The target is a bacterial O-methyltransferase, and the binder is a small designed protein of 84 residues.

Target sequence: MTLLSHPIVATLLDRLYGEADALMPATRAVFAGVPEAEQDRLMRSKADYRDLYGRLKDMPLPVSRETGALLYMLARGSRAQTIVEFGTSFGLSTLHLAAALRDNGGGRLITSEFEATKVARAQANLAAAGLADLVEFREGDALQTLRADLPPVIDLVLLDGAKGLYADVLDLLESRLRPGAYVVADNADYSPDYLARVRSPERGYLSVPFGGDVELSMRLG

Starting design: MRITREELRELFRGVDGEKFAKNVQAYELRILAFAENAAPRPDAEEILEDDLEILSALLELGGMDPEEIERRIDEIRRTLRENR

Everything said here about structure and binding comes from computed models of the two proteins together, not from laboratory measurement.

## A38F, in the loop after helix 2

The baseline, meaning the best design so far, is the starting design. Does swapping alanine for phenylalanine at binder position 38 improve its predicted affinity for the target? No, predicted affinity drops, and by a large margin.

A38 makes no steady contact with the target in the baseline, so the swap doesn't break a known interaction. With F38, though, the model no longer settles on a binding pose it can trust. A likely reason is size: phenylalanine is far bulkier than alanine and may not fit where the loop runs. The baseline keeps A38.

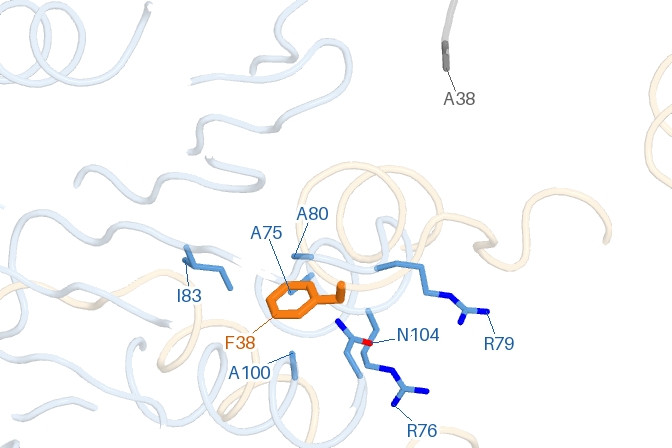
A38F laid onto the baseline's pose, with the old side chain in gray, the new one in orange and target residues A75, R76, R79, A80, I83, A100 and N104 in blue. The close-ups each come from a single predicted structure, whose polar contacts are dashed; a bond that most other predictions lack is treated as absent in the text.

## A26V, on helix 2

Up, down or flat: predicted binding after A26V? Down, though less steeply than for A38F.

A26 sits on helix 2 and rests against V208 and L216 of the target, both nonpolar. Valine is nonpolar too, so the character of the contact should suit it, yet the mutant's pose can't be modelled with confidence. The plausible difference is bulk: valine is larger, and a spot that accommodates alanine may have no room to spare. Alanine stays.

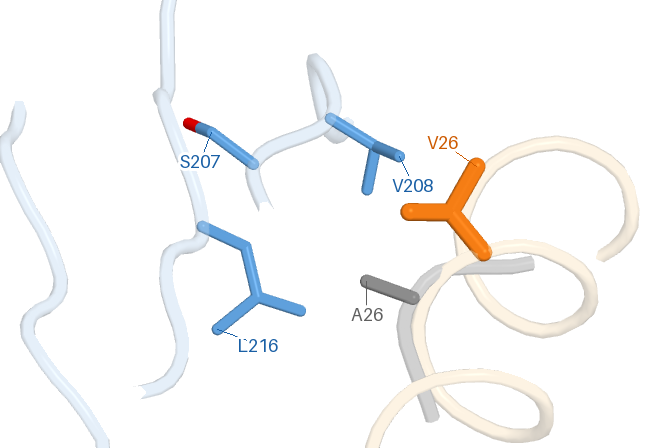
A26V laid onto the baseline's pose, with target residues S207, V208 and L216.

## I47T, on helix 3

How does the I47T mutant fare against the target compared with the baseline? It is predicted to fare much worse.

In the baseline, I47 lies along R79 of the target, where its greasy side chain can cover the carbon-rich stretch of the arginine. Threonine is smaller and carries a hydroxyl group. After the swap, no reliable placement of the binder emerges. The loss of nonpolar surface beside R79 probably contributes. I47 remains in the baseline.

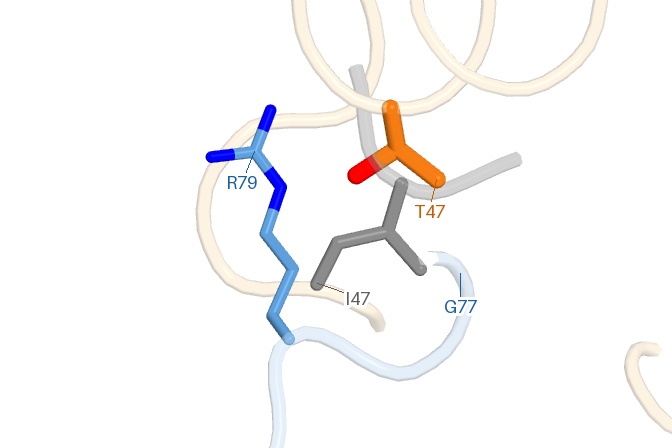
Close-up of I47T, with target residues G77 and R79.

## E7M, on helix 1

What is the net effect on predicted binding when the baseline's E7 becomes methionine? A net loss, and a large one.

E7 does two things at the interface. Its side chain hydrogen-bonds to the backbone of the target's M1, and it also packs against M1 and T2. Methionine is similar in length and could still pack, but it has no carboxylate to make that hydrogen bond. The mutant's binding pose is left uncertain, which suggests that the polar contact matters here. E7 stays.

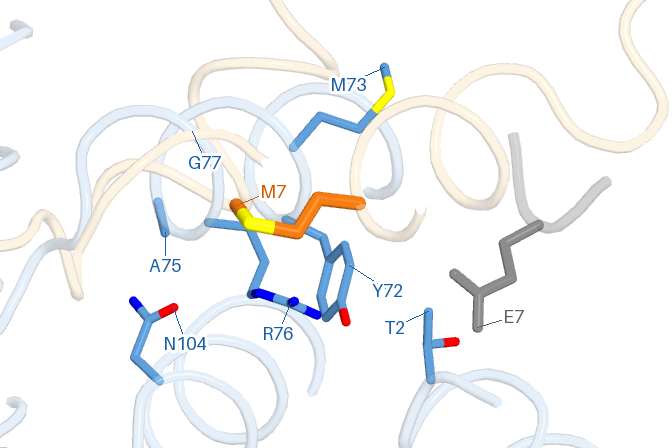
E7M laid onto the baseline's pose, with target residues T2, Y72, M73, A75, R76, G77 and N104.

## I3K, in the loop before helix 1

Is predicted binding enhanced by the I3K mutant? No, it is strongly diminished.

I3 sits near the start of the binder and packs on the target's T2. Lysine is long enough to reach a neighbor, but it puts a positive charge where there had been a purely nonpolar side chain. The model finds no dependable arrangement for this mutant. Burying or crowding a charge at this spot is a reasonable suspect. The baseline holds on to I3.

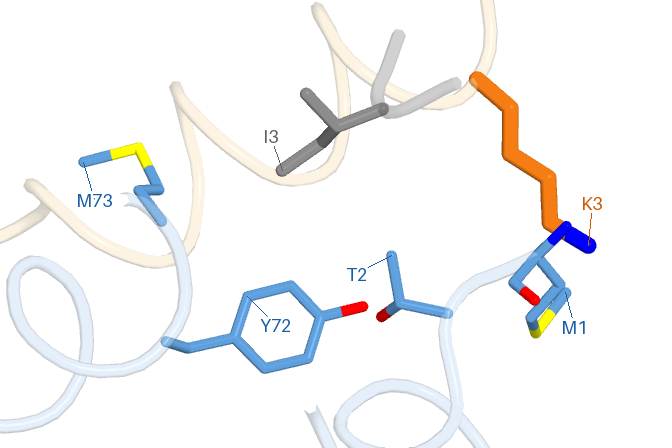
I3K laid onto the baseline's pose, with target residues M1, T2, Y72 and M73.

## L29I, on helix 2

Does exchanging leucine for its isomer isoleucine at position 29 improve predicted affinity? No, affinity is predicted to drop far below the baseline's.

L29 packs on L206 of the target. Isoleucine has the same atoms and the same greasiness, differing only in where the side chain branches, so polarity can't be the explanation. The change in shape might be, but that is a modest cause for so large a drop, and the contacts don't settle it. No confident pose remains to inspect. L29 is kept.

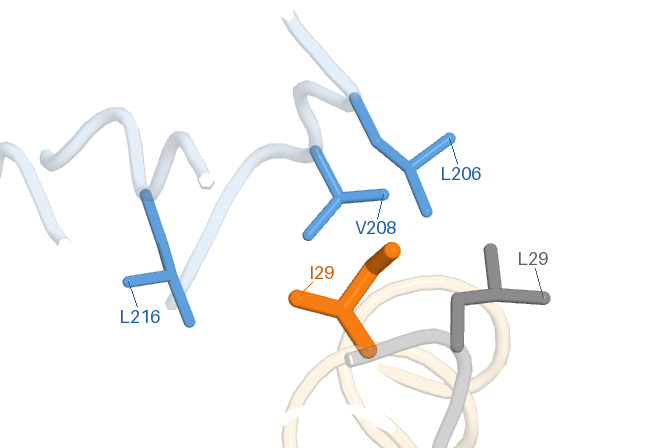
Close-up of L29I, with target residues L206, V208 and L216.

## E7F, on helix 1

Up, down or flat: predicted binding when E7 becomes phenylalanine? Down, and steeply.

The baseline still has glutamate here, hydrogen-bonded through its side chain to the target's M1 backbone and packed on M1 and T2. Phenylalanine offers a large aromatic surface but nothing that can replace the carboxylate's hydrogen bond. As with methionine, the modelled complex loses its definition, so extra nonpolar surface doesn't appear to compensate. E7 stays in place.

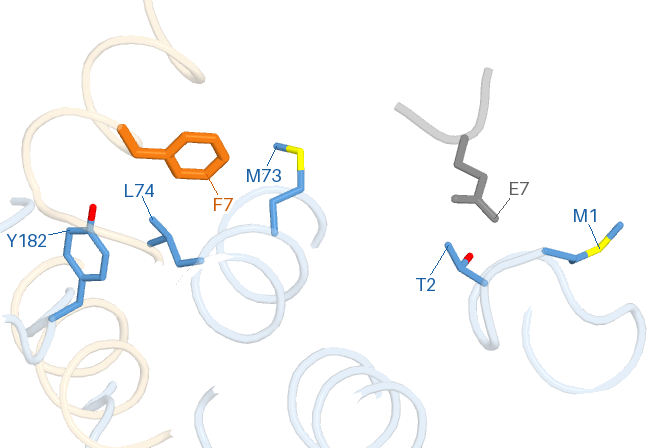
E7F laid onto the baseline's pose, with target residues M1, T2, M73, L74 and Y182.

## E7D, on helix 1

How does the E7D mutant, which keeps the negative charge, fare against the baseline? Much worse, according to the prediction.

This is the most conservative of swaps at position 7. Aspartate has the same carboxylate as glutamate but is one carbon shorter. Even so, the model can't place the mutant convincingly. If charge alone were enough, aspartate should have coped. The likelier reading is that the acid must also be long enough to reach the target's M1 while packing on M1 and T2. Glutamate survives again.

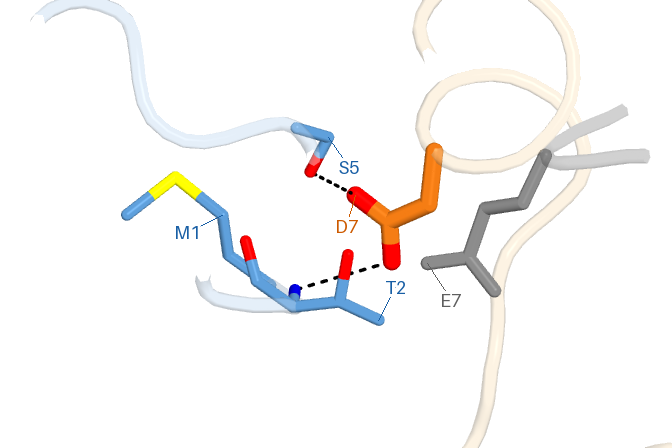
Close-up of E7D, with target residues M1, T2 and S5.

## E7L, on helix 1

What is the net effect on predicted binding of altering the baseline to E7L? A large net loss.

Leucine is comfortable in a helix and could in principle pack on M1 and T2 of the target, as E7 does. What it can't do is form the side-chain hydrogen bond to the M1 backbone. Once more the prediction yields no trustworthy pose, in keeping with the idea that this position needs a polar, acidic group. The baseline is unchanged.

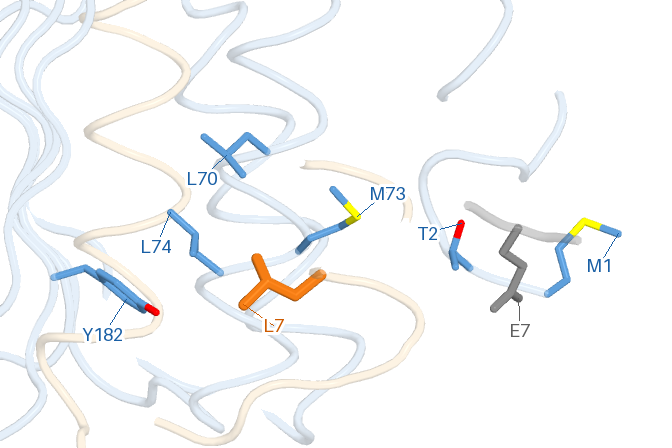
E7L laid onto the baseline's pose, with target residues M1, T2, L70, M73, L74 and Y182.

## E7P, on helix 1

Is predicted binding enhanced by putting proline at position 7? No, it is greatly diminished.

Proline gives up the carboxylate that holds the target's M1 backbone, and its ring also restricts the binder's own backbone, which can disturb a helix. Either effect could be at work, and with no confident pose for the mutant they can't be separated. E7 is retained.

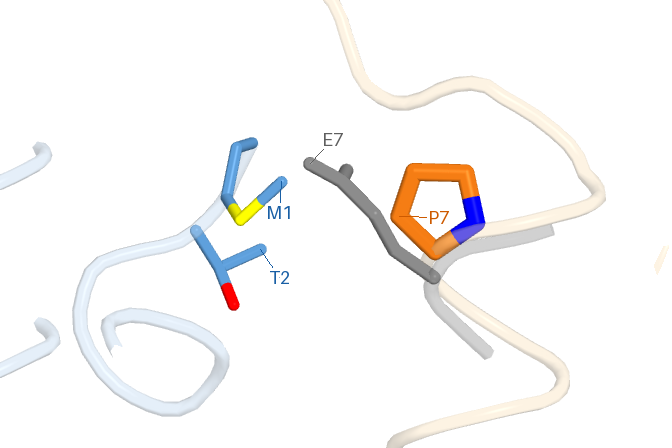
E7P laid onto the baseline's pose, with target residues M1 and T2.

## R30L, on helix 2

Does replacing arginine with leucine at position 30 improve predicted affinity for the target? Yes, affinity is predicted to improve by a large margin.

In the old baseline, R30 packs on S78, Y182 and M218, but its positive charge sits close to another one, R178 of the target. L30 removes that clash of like charges and packs on Y182, L206, L216 and M218, a largely nonpolar patch that suits a greasy side chain. Elsewhere, E7 gains a salt bridge with the target's R76, while a few packing contacts are traded, including the loss of E46 against R79. R30L is carried forward, and the design with L30 is the new baseline.

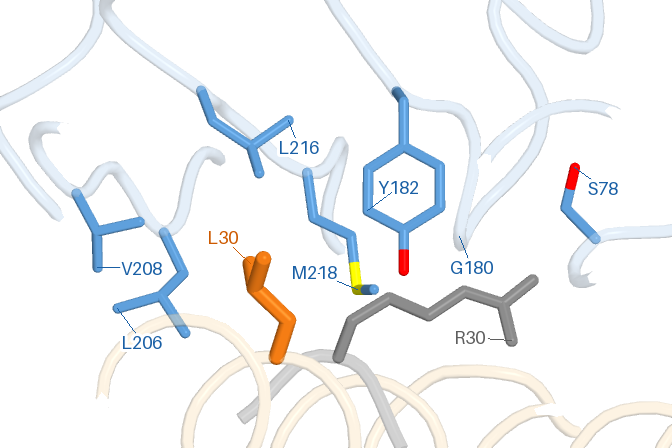
Close-up of R30L, with target residues S78, G180, Y182, L206, V208, L216 and M218.

## K19E, at the start of helix 2

Up, down or flat: predicted binding after K19E in the L30 baseline? Down, by a wide margin.

Neither K19 nor E19 has a steady contact with the target, so the cause isn't a direct one. The binder does shift in the model. L30 loses its packing on L206 and L216, and L11 comes away from A69, while Q25, Y27 and L29 pick up contacts of their own. Reversing a charge may unsettle the binder's position, but the contacts don't show how. K19 stays.

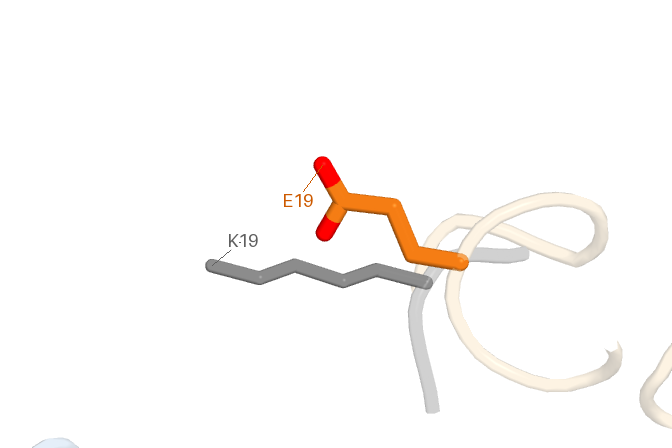
Close-up of K19E, where no target residue is close enough to be drawn.

## M1D, at the binder's first residue

How does the M1D mutant fare against the baseline? It is predicted to fare much worse.

The binder's own M1 hydrogen-bonds through its backbone to R76 of the target. Since the side chain isn't involved, D1 keeps that bond. The pose shifts all the same: E10 no longer packs on S5, L11 leaves A69 and L30 leaves L206, with some new contacts along helix 2. Trading a nonpolar side chain for a charged one may play a part, but the surviving hydrogen bond clearly isn't sufficient. The baseline keeps M1.

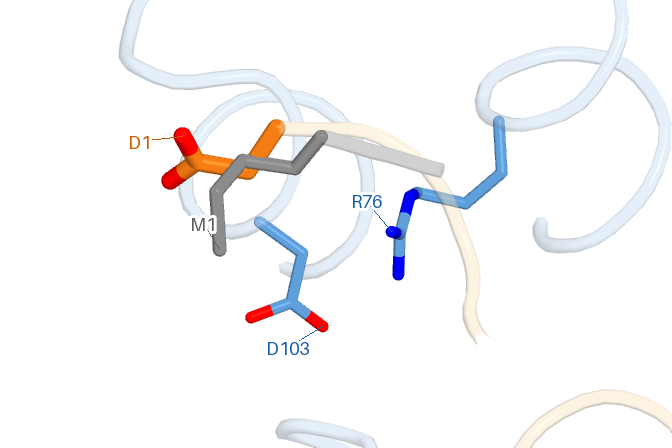
Close-up of M1D, with target residues R76 and D103.

## D51E, on helix 3

What is the net effect on predicted binding when D51 is lengthened to glutamate? A large net loss.

D51 only grazes G77 of the target, and the swap preserves its negative charge. It would be easy to expect little change, yet the mutant has no pose the model can stand behind. The extra length might be awkward next to the target, but so slight a contact doesn't really explain so large a drop. D51 is kept.

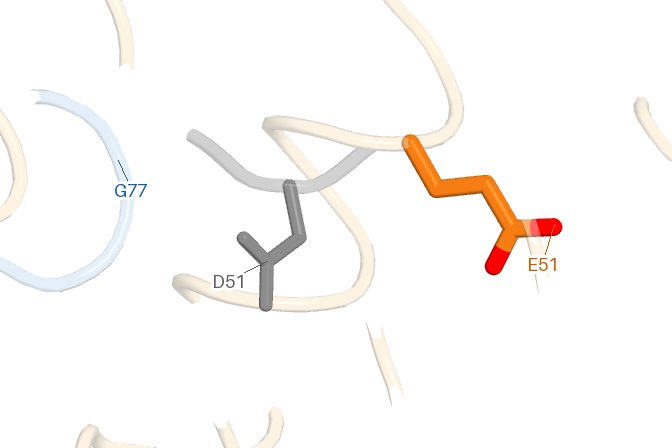
D51E laid onto the baseline's pose, with target residue G77.

## I54Y, on helix 3

Is predicted binding enhanced by the I54Y mutant? No, it is severely diminished.

I54 packs on M73 of the target, one nonpolar side chain against another. Y54 makes no steady contact at all, and the binder moves. L30 loses L206 and M218, and F34 loses M218 as well. Tyrosine is bulkier than isoleucine and carries a hydroxyl group, so it probably can't occupy the same space beside M73. The baseline retains I54.

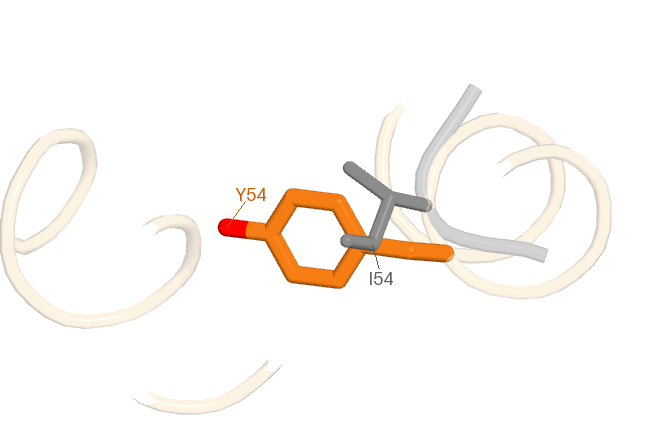
I54Y, with the old binder laid onto the new pose and no target residue close enough to be drawn.

## L29S, on helix 2

Does swapping leucine for serine at position 29 improve predicted affinity over the L30 baseline? Yes, affinity is predicted to improve, plainly though less dramatically than with R30L.

In this baseline, L29 only skims L206 and V208, and S29 still skims L206. Giving up a greasy side chain therefore costs little direct contact. The gains lie elsewhere: E10 packs on the target's M1, and E46 packs on R79 and forms a salt bridge with it. A small polar residue may simply be better suited to such a marginal position. The swap is carried forward, so the baseline now has S29 and L30.

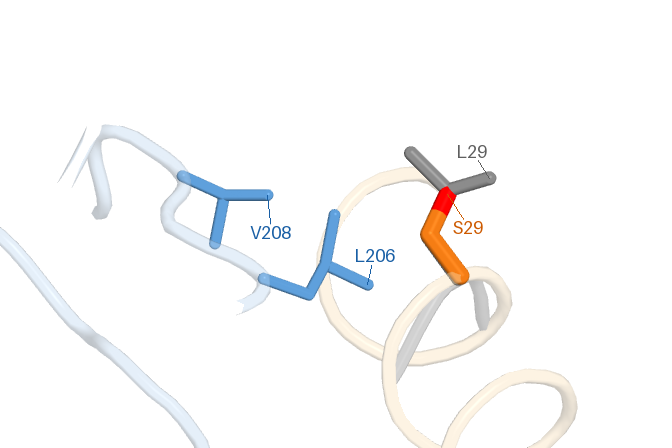
Close-up of L29S, with target residues L206 and V208.

## E7R, on helix 1

Up, down or flat: predicted binding after E7R in the new baseline? Down, and heavily.

E7 now hydrogen-bonds to the M1 backbone, packs on M1 and T2, and forms a salt bridge with R76, all on the target. R7 keeps only the packing on T2. Its positive charge can't pair with R76 and should be repelled by it. Nearby, E10 loses its packing on M1 and its hydrogen bond to the T2 backbone, and the binder's M1 loses N104. Glutamate stays at position 7.

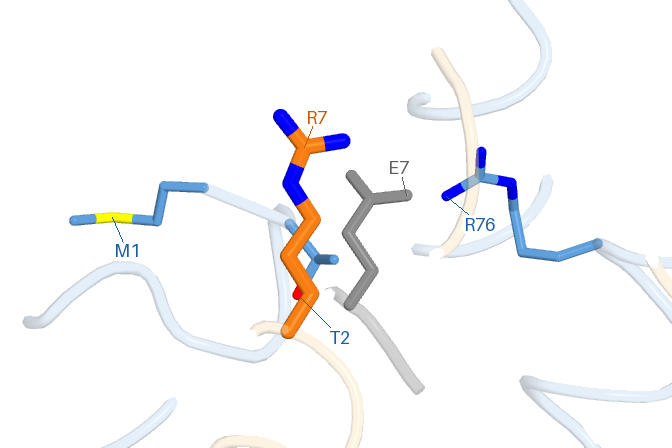
Close-up of E7R, with target residues M1, T2 and R76.

## D43E, in the loop before helix 3

How does the D43E mutant fare against the baseline? About equally, by the prediction.

D43 barely meets R178 of the target, and E43 has no steady contact. The charge is the same, and little was at stake directly. The pose does shift: I3 gains Y72, L8 gains M73 and F12 gains A69, while E10 loses its contacts with M1 and T2. These gains and losses may roughly cancel. With no predicted advantage, the swap isn't carried forward.

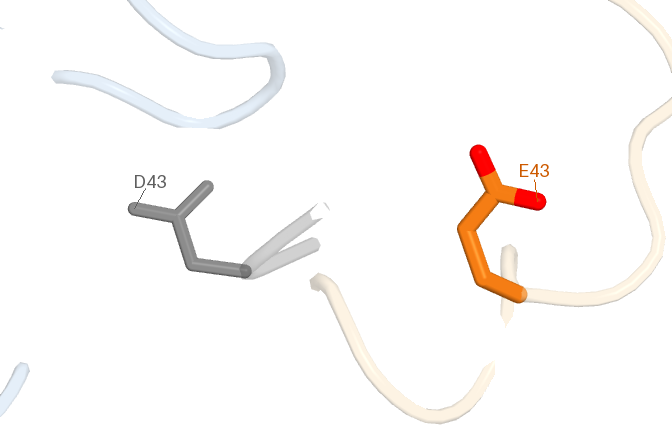
D43E, with the old binder laid onto the new pose and no target residue close enough to be drawn.

## What this target wants from a binder

The best design overall is the starting design with R30L/L29S, and it is predicted to bind far better than the start.

Final design: MRITREELRELFRGVDGEKFAKNVQAYESLILAFAENAAPRPDAEEILEDDLEILSALLELGGMDPEEIERRIDEIRRTLRENR

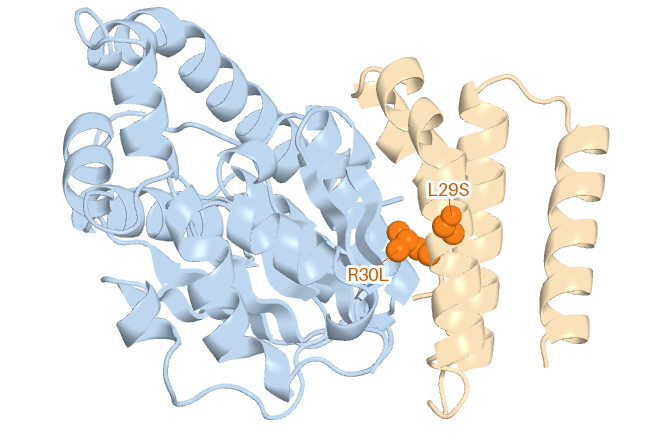
The whole final complex, with the target in pale blue, the binder in pale orange and the side chains that differ from the start as orange spheres.

The predictions favor a long acid at position 7, facing the target's M1, T2 and R76. Methionine, phenylalanine, leucine, proline, arginine and even the shorter aspartate are all predicted to be much worse there.

They favor a nonpolar side chain at position 30, where leucine meets Y182, L206, L216 and M218. Arginine, close to R178, does far less well. Next door, position 29 prefers serine to leucine once L30 is present. Isoleucine did badly there, but it was tried only alongside R30, so the comparison is loose.

Helix 3 does best with its isoleucines, I47 against R79 and I54 against M73, and I3 is likewise better than lysine near the target's T2. In the final model, E46 and D50 also form salt bridges with R79, though neither was varied.

Avoid added bulk at A26 and A38, and avoid placing new positive charge beside R76. Treat K19, M1 and D51 with care as well: changing them is predicted to be costly, for reasons the contacts don't make clear. Position 43 looks more forgiving, at least between its two acids.